Mutating a nanobody against a Mesorhizobium DUF4102 protein

The target was a DUF4102 domain-containing protein from Mesorhizobium sp., possibly just one domain of it. The site spanned several strands and their neighboring loops and helix, mixing basic side chains with small polar and nonpolar ones.

Target sequence: MPLTDSACRAAKAENASKKLSDGGGLYLYVPPTGSKAWRMNYRFGGKQKTLSFGPYPRVTLADARALRENAKRALADGVDPAMIKGKTATGRMTASKPLPASGTPDRSRHGFPPMPSGC

Starting nanobody (VHH): QVQLVESGGGLAKPGGSLRLSCVATGTDIDILESGWYRQAPGKDRELVAEIYFLGKTYYADSVKGRFTISRDDAKNAVYLQMSDLKSEDTAVYYCNIAVDDYESDEPGLKPYWGQGTRVTVSS

The predicted pose of the binder on its target:
């Protein structure tokens, strides 16, 4: 089930950290002590990686969801979202040079456009 | 494995400046979350500043406008520039980082803490 703002606010951990999933690899990390933080697990180049989006509630659930969608767009373009730097909280990601495909074709399929412009 | 080397602490006069450094050594790592905490004698450890993915920064109200956190990803370093120091800034300062060890298939970040560097502000 997707998270709610009230679930994020109420979440507490006693002895071991908790992860509260919102789907797509996004979760709220809830430590026994310290700040709750938004993280996103993903895979790139065959490796398991993690993004950090910042602390709750300074980064809201809505902010974290927008950041997740930005990361997913970078992944669809063959770009590791960890390589993108700059301001992206409410804006567009700063474009970076994607790595050339290592023998893996893009999903430029006959009946599908490569990427809708409306990101 | 990750090791942290903290430096830059010491004695300062009120109104002075210090720059704390925290350098992670020993591996190919990505530092995704980092911050500086401090603990004055007889008080709880408190957050001073944080820097997150995409460069967002956050500061405790008591240090806003006087302290600046930054990082240098090429050096795996996190810095705290402290300006306009006050006696209430006297504390042991701790660097904290959360690291993505991408050689592991386990999701998540690993936390590491520095040993602490003392900052004393006195006339």
């Amino acid at each position: 089930m997707p998270l709610t703002d009230s679930a994020c606010r109420a979440a507490k951990a006693e002895n071991a950290s908790k992860k509260l999933s919102d789907g797509g690899g996004l979760y709220l990390y809830v430590p026994p002590t310290g700040s709750k933080a938004w993280r996103m697990n993903y895979r790139f180049g065959g490796k398991q990686k993690t993004l950090s989006f910042g602390p709750y509630p300074r980064v809201t659930l809505a902010d974290a969801r927008a950041l997740r969608e930005n990361a997913k767009r970078a992944l669809a373009d063959g770009v590791d979202p960890a390589m993108i730097k700059g301001k992206t909280a409410t804006g567009r990601m700063t474009a970076s040079k994607p790595l050339p495909a290592s023998g893996t074709p893009d999903r430029s399929r006959h009946g599908f456009p490569p990427m809708p412009s409306g990101c | 494995q990750v090791q942290l080397v903290e430096s830059g602490g010491g004695l300062a006069k009120p109104g002075g400046s210090l720059r704390l450094s925290c350098v992670a050594t020993g591996t190919d790592i990505d530092i995704l979350e980092s911050g500086w905490y401090r603990q004055a004698p007889g008080k709880d450890r408190e957050l001073v500043a944080e820097i997150y993915f995409l460069g967002k920064t956050y500061y405790a109200d008591s240090v806003k406008g006087r302290f600046t956190i930054s990082r240098d990803d090429a050096k795996n370093a996190v810095y705290l520039q402290m300006s306009d120091l006050k006696s209430e800034d006297t504390a042991v300062y701790y660097c904290n980082i959360a690291v993505d060890d991408y050689e592991s298939d386990e999701p998540g970040l690993k936390p590491y803490w520095g040993q602490g560097t003392r900052v004393t502000v006195s006339s």

Residues are numbered sequentially along each chain, not by an antibody scheme. All structures and binding outcomes were computed rather than measured. Each round mutated the current lead, initially the starting nanobody, and only mutations that improved on it were kept.

Round 1 made Y52I in the binder's CDR2 loop, where the tyrosine rested against target G54 and P55. This was predicted to impair binding. No reliable binding pose emerged, perhaps because a branched side chain could not cover that backbone as a flat ring did.

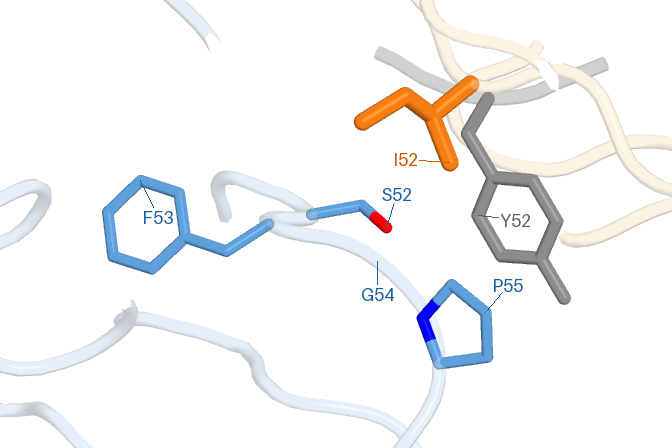
Y52I near target G54 and P55, with the old side chain gray, the new one orange and target residues blue. Only one of the repeated predictions is pictured each time, with dashes for its possible hydrogen bonds; the text follows the consensus of the predictions, so the two can differ.

Round 2 tried L109W in CDR3, whose leucine lay against target R39 and T50. The variant was expected to be a much weaker binder. Its placement was uncertain, and the indole may have been too large for the space.

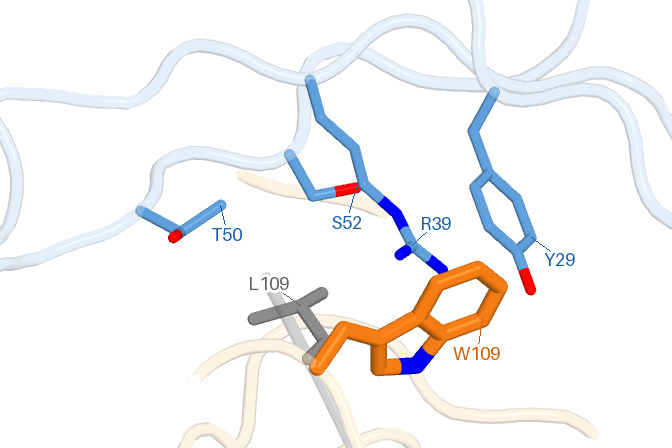
L109W overlaid on the earlier pose, beside target R39 and T50.

In round 3, Y52K put lysine in place of the ring over target G54 and P55. Predicted binding was sharply reduced. The complex had no dependable arrangement; a flexible cation was probably a poor substitute on this uncharged patch.

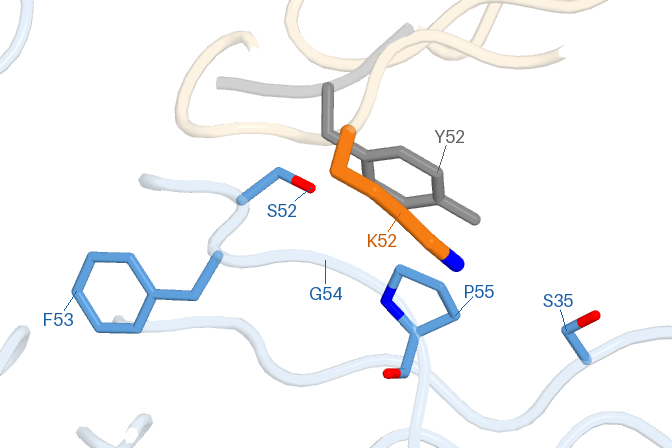
Y52K overlaid on the earlier pose, beside target G54 and P55.

Round 4 introduced G108E in CDR3, where the glycine backbone hydrogen-bonded to target T50. It was computed to be highly unfavorable. No convincing pose remained, suggesting that such a close backbone approach left little room for a side chain.

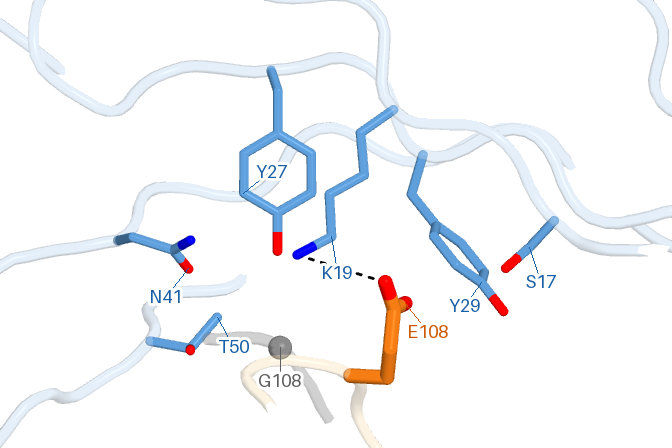
G108E with target K19, Y27, N41 and T50.

Round 5 tested D100F, replacing a CDR3 aspartate that hydrogen-bonded to the backbone of target T50. The mutation was predicted to be very damaging. The binder could not be placed reliably, plausibly because a phenyl ring adds bulk and cannot make that bond.

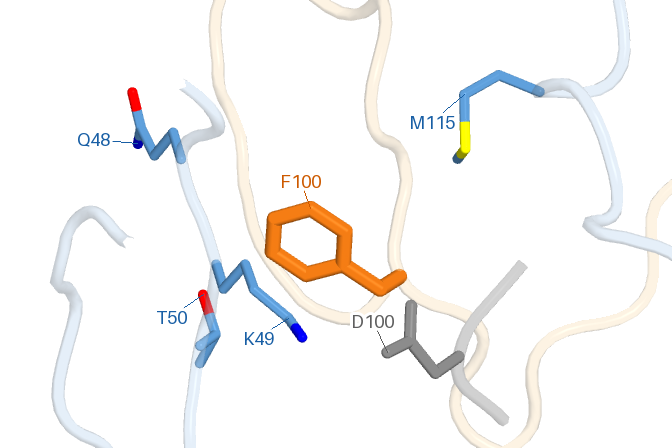
D100F with target Q48, K49 and T50.

Round 6 made K56L in CDR2, where the lysine touched target A89. This was predicted to improve binding greatly, and the variant became the current lead. The leucine settled against target P55 and R58. It likely suited the proline ring and the arginine's hydrocarbon stem, while removing a positive charge near a basic surface.

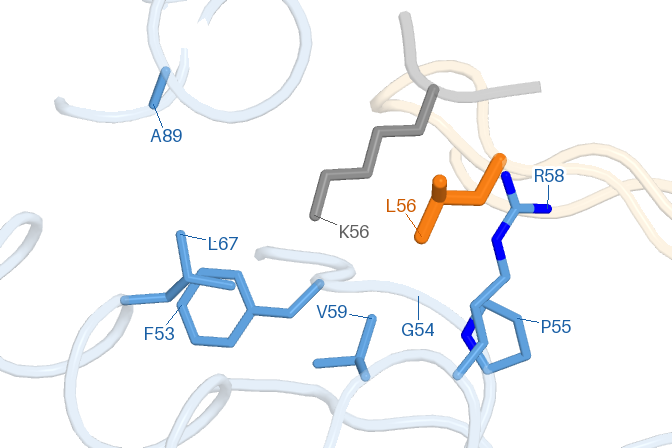
K56L with target P55, R58 and A89.

Round 7 applied D100G to the K56L design, whose aspartate touched target K49 and bonded to the backbone of target T50. Predicted binding was reduced. Glycine made no lasting contact, and the binder shifted: its Y37, L47 and E50 lost contacts with target T33, G34 and S35, while its R71 approached the like charge of target K85. The aspartate apparently helped position the whole nanobody.

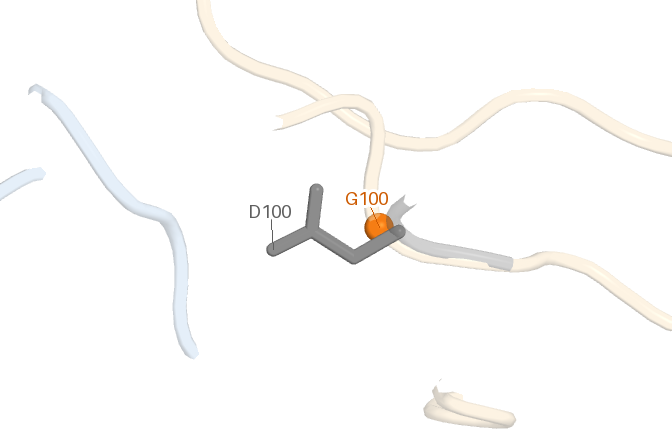
D100G with the old binder overlaid on the new pose and no target residue near enough to draw.

In round 8, Y52H changed the tyrosine that now met target A37 as well as G54 and P55. It was computed to be strongly unfavorable. No trustworthy pose was found, hinting that a smaller, more polar ring was not enough.

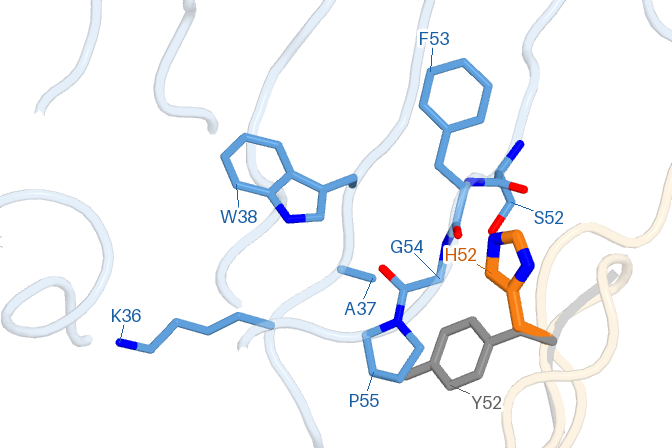
Y52H overlaid on the earlier pose, beside target A37, G54 and P55.

Round 9 combined Y102G and P107Y in CDR3. The tyrosine had leaned on target K49, and the proline on target N41 and Q48. The pair was predicted to impair binding. In a shifted pose, G102 only grazed target K47 and Q48, while Y107 met target N41, Y42, Q48 and K49. Hydrogen bonds from binder E50 to the target S35 backbone and from binder G108 to target N41 disappeared, a likely cost that this round could not assign to either mutation.

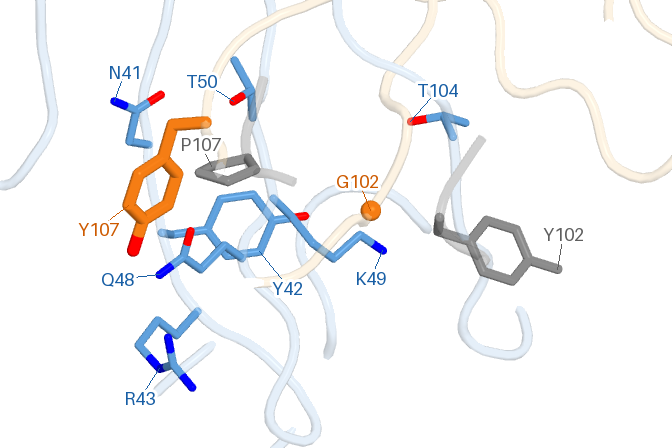
Y102G and P107Y near target N41, Q48 and K49, with the old binder overlaid on the new pose.

Round 10 tried G108K at the glycine whose backbone now bonded to both target N41 and T50. The variant was expected to be a far weaker binder, and its pose was unresolved. Since both charges had fared badly here, size or backbone geometry seemed the likelier problem.

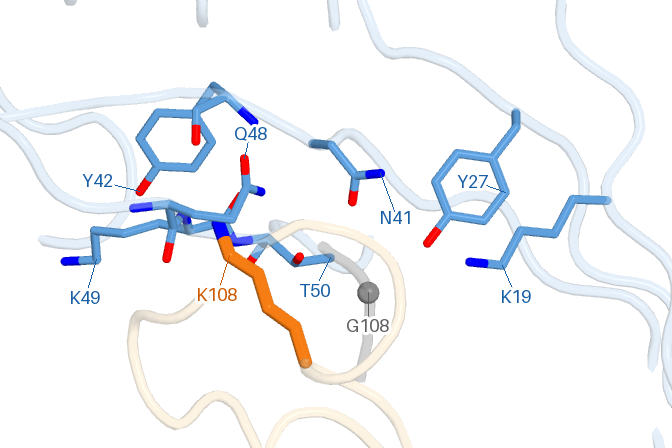
G108K overlaid on the earlier pose, beside target N41 and T50.

Round 11 made L54V, shortening a CDR2 leucine that contacted target F53. It was predicted to be advantageous and joined K56L in the current lead. Valine only brushed target S52, F53 and G54, but the binder moved and its D100 gained contact with target T50. The smaller residue may have let other parts seat better.

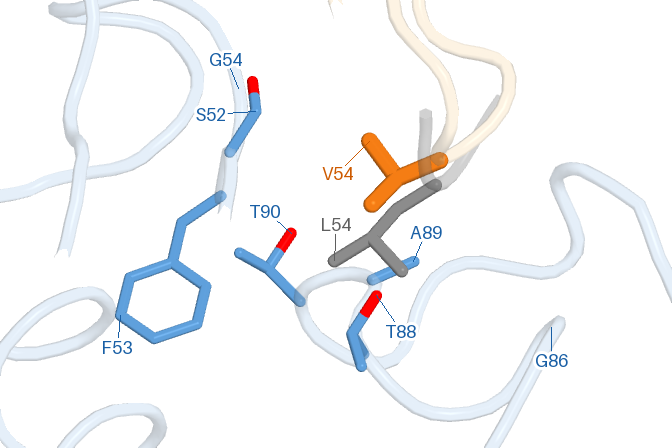
L54V with target S52, F53 and G54.

Round 12 paired E50D with L56F in CDR2. The glutamate had touched target S35 and hydrogen-bonded to its side chain and backbone; the leucine had lain against target P55 and R58. Predicted binding was improved, and both mutations were carried forward. As the pose adjusted, D50 kept only the side-chain bond to target S35, while F56 spread across target G54, P55, R58 and V59. Broader nonpolar contact could explain the gain, but neither mutation was tested alone.

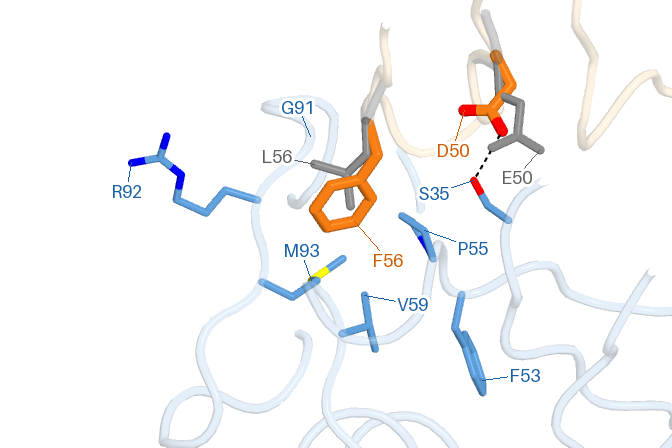
E50D and L56F with target S35, P55 and V59.

In round 13, L32Y enlarged a CDR1 residue resting on target S52. This was predicted to be severely damaging. The tyrosine still touched that serine, but the binder moved, separating its F56 from target G54 and its Y102 from target K49. The extra bulk probably levered those contacts apart.

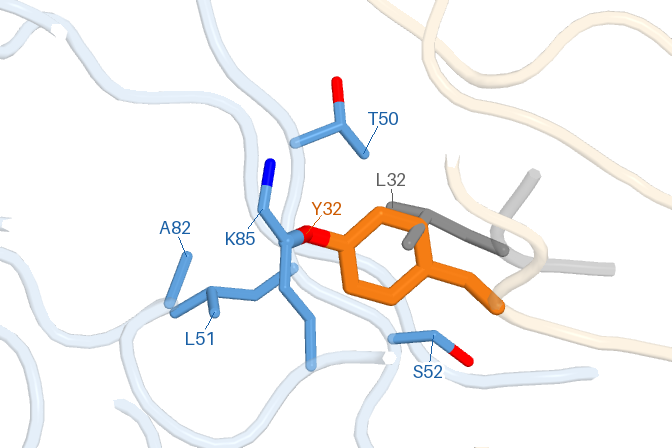
L32Y with target T50, L51 and S52.

Round 14 tested Y52R at the ring covering target A37, G54 and P55. Predicted binding was greatly reduced, with no credible pose. Arginine's flat but charged tip apparently could not stand in for tyrosine.

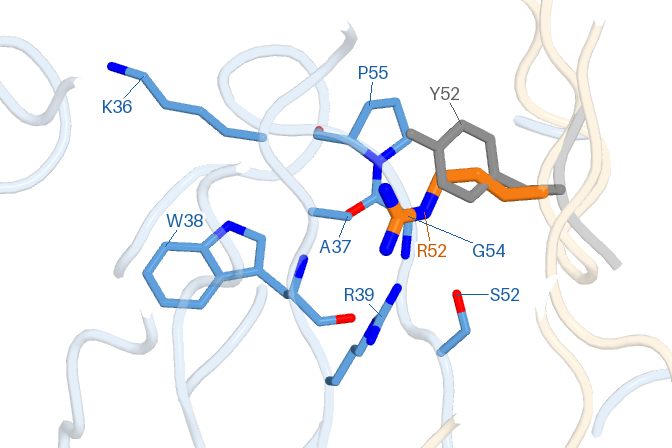
Y52R overlaid on the earlier pose, beside target A37, G54 and P55.

Round 15 introduced P107L, replacing the proline against target N41 and Q48. It was computed to be unfavorable. The pose changed and leucine reached only target Q48, suggesting that proline's compact, rigid ring helped shape the loop.

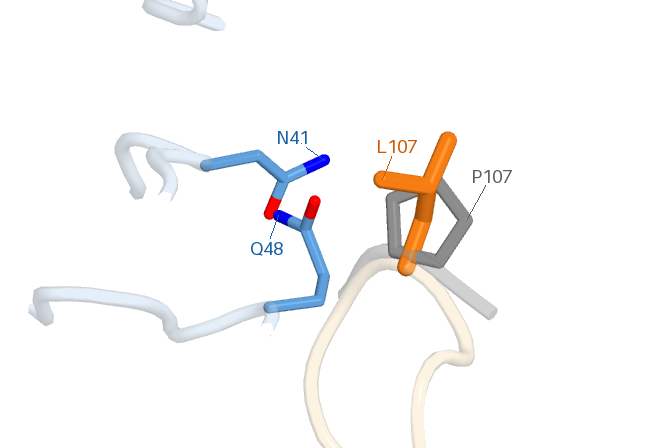
P107L near target N41 and Q48, with the old binder overlaid on the new pose.

Round 16 made E103T at a CDR3 glutamate with no persistent target contact. The mutation was predicted to be tolerated, leaving binding about unchanged, and was not kept. Threonine also stayed out of steady contact, which likely explained the indifference.

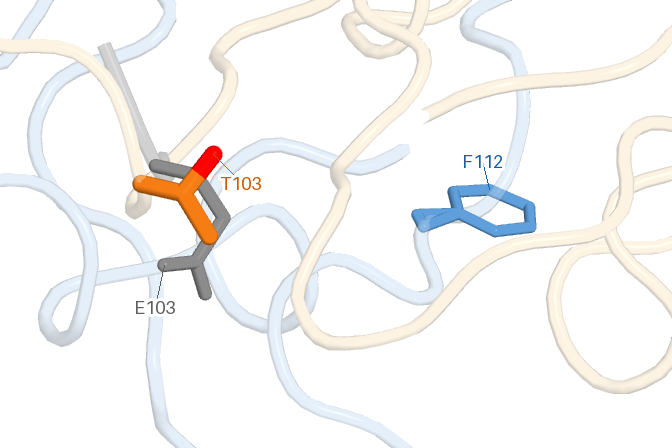
E103T with target F112.

In round 17, E33D shortened a CDR1 glutamate that formed a salt bridge with target R39 and both touched and hydrogen-bonded to target S52. The variant was expected to be a much weaker binder. It had no well-defined pose despite keeping the charge, so reach probably mattered.

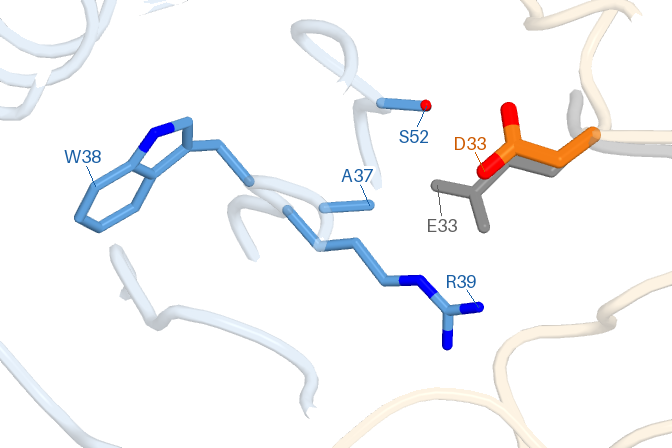
E33D overlaid on the earlier pose, beside target R39 and S52.

Round 18 tried P107Y alone, at the proline contacting target N41 and Q48. It was predicted to impair binding. Tyrosine kept those neighbors and added target Y42 and R43, but binder G108 lost its backbone bond to target N41, as in round 9. The wider contact seemingly did not repay a disturbed loop.

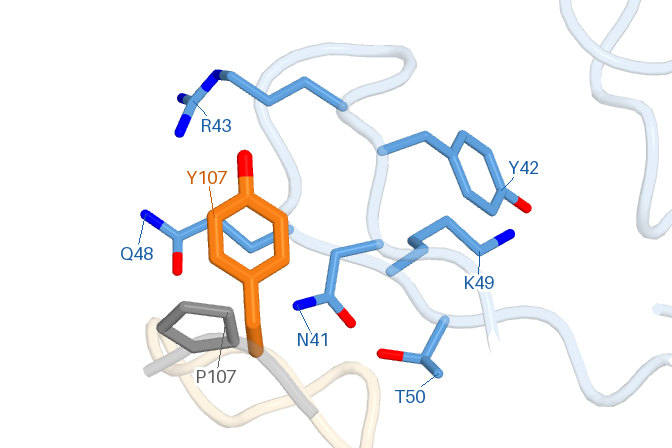
P107Y with target N41, Y42, R43 and Q48.

The best design came from round 12 and carried E50D, L54V and K56F relative to the start. It was expected to be a far stronger binder than the starting nanobody, and its interface was predicted with confidence.

Final sequence: QVQLVESGGGLAKPGGSLRLSCVATGTDIDILESGWYRQAPGKDRELVADIYFVGFTYYADSVKGRFTISRDDAKNAVYLQMSDLKSEDTAVYYCNIAVDDYESDEPGLKPYWGQGTRVTVSS

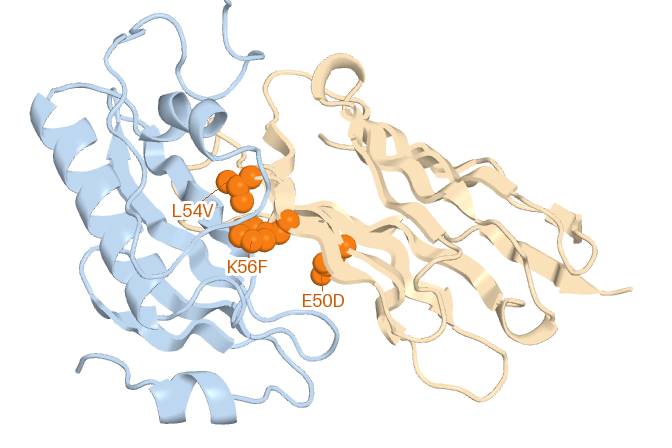
The final complex, with the target pale blue, the binder pale orange and side chains that differ from the start as orange spheres.

For this target, the predictions favored covering the patch around target G54 and P55 with tyrosine at binder position 52 and a hydrophobic residue at 56. The best combination had phenylalanine at 56, valine at 54 and an aspartate at 50 bonding to target S35. They also favored precisely placed acids: binder E33, long enough to reach target R39 and S52, and binder D100, bonding to the backbone of target T50.

In CDR3, the predictions favored keeping P107, G108 and L109, a rigid ring, a bare backbone and a medium-sized hydrophobe fitted against target R39, N41, Q48 and T50. They argued against large aromatics at binder positions 32, 100, 107 and 109, long side chains at 108, a shorter acid at 33, glycine at 100, and smaller or positively charged substitutes at 52. Touching more of the target at one position was not enough when contacts elsewhere were lost.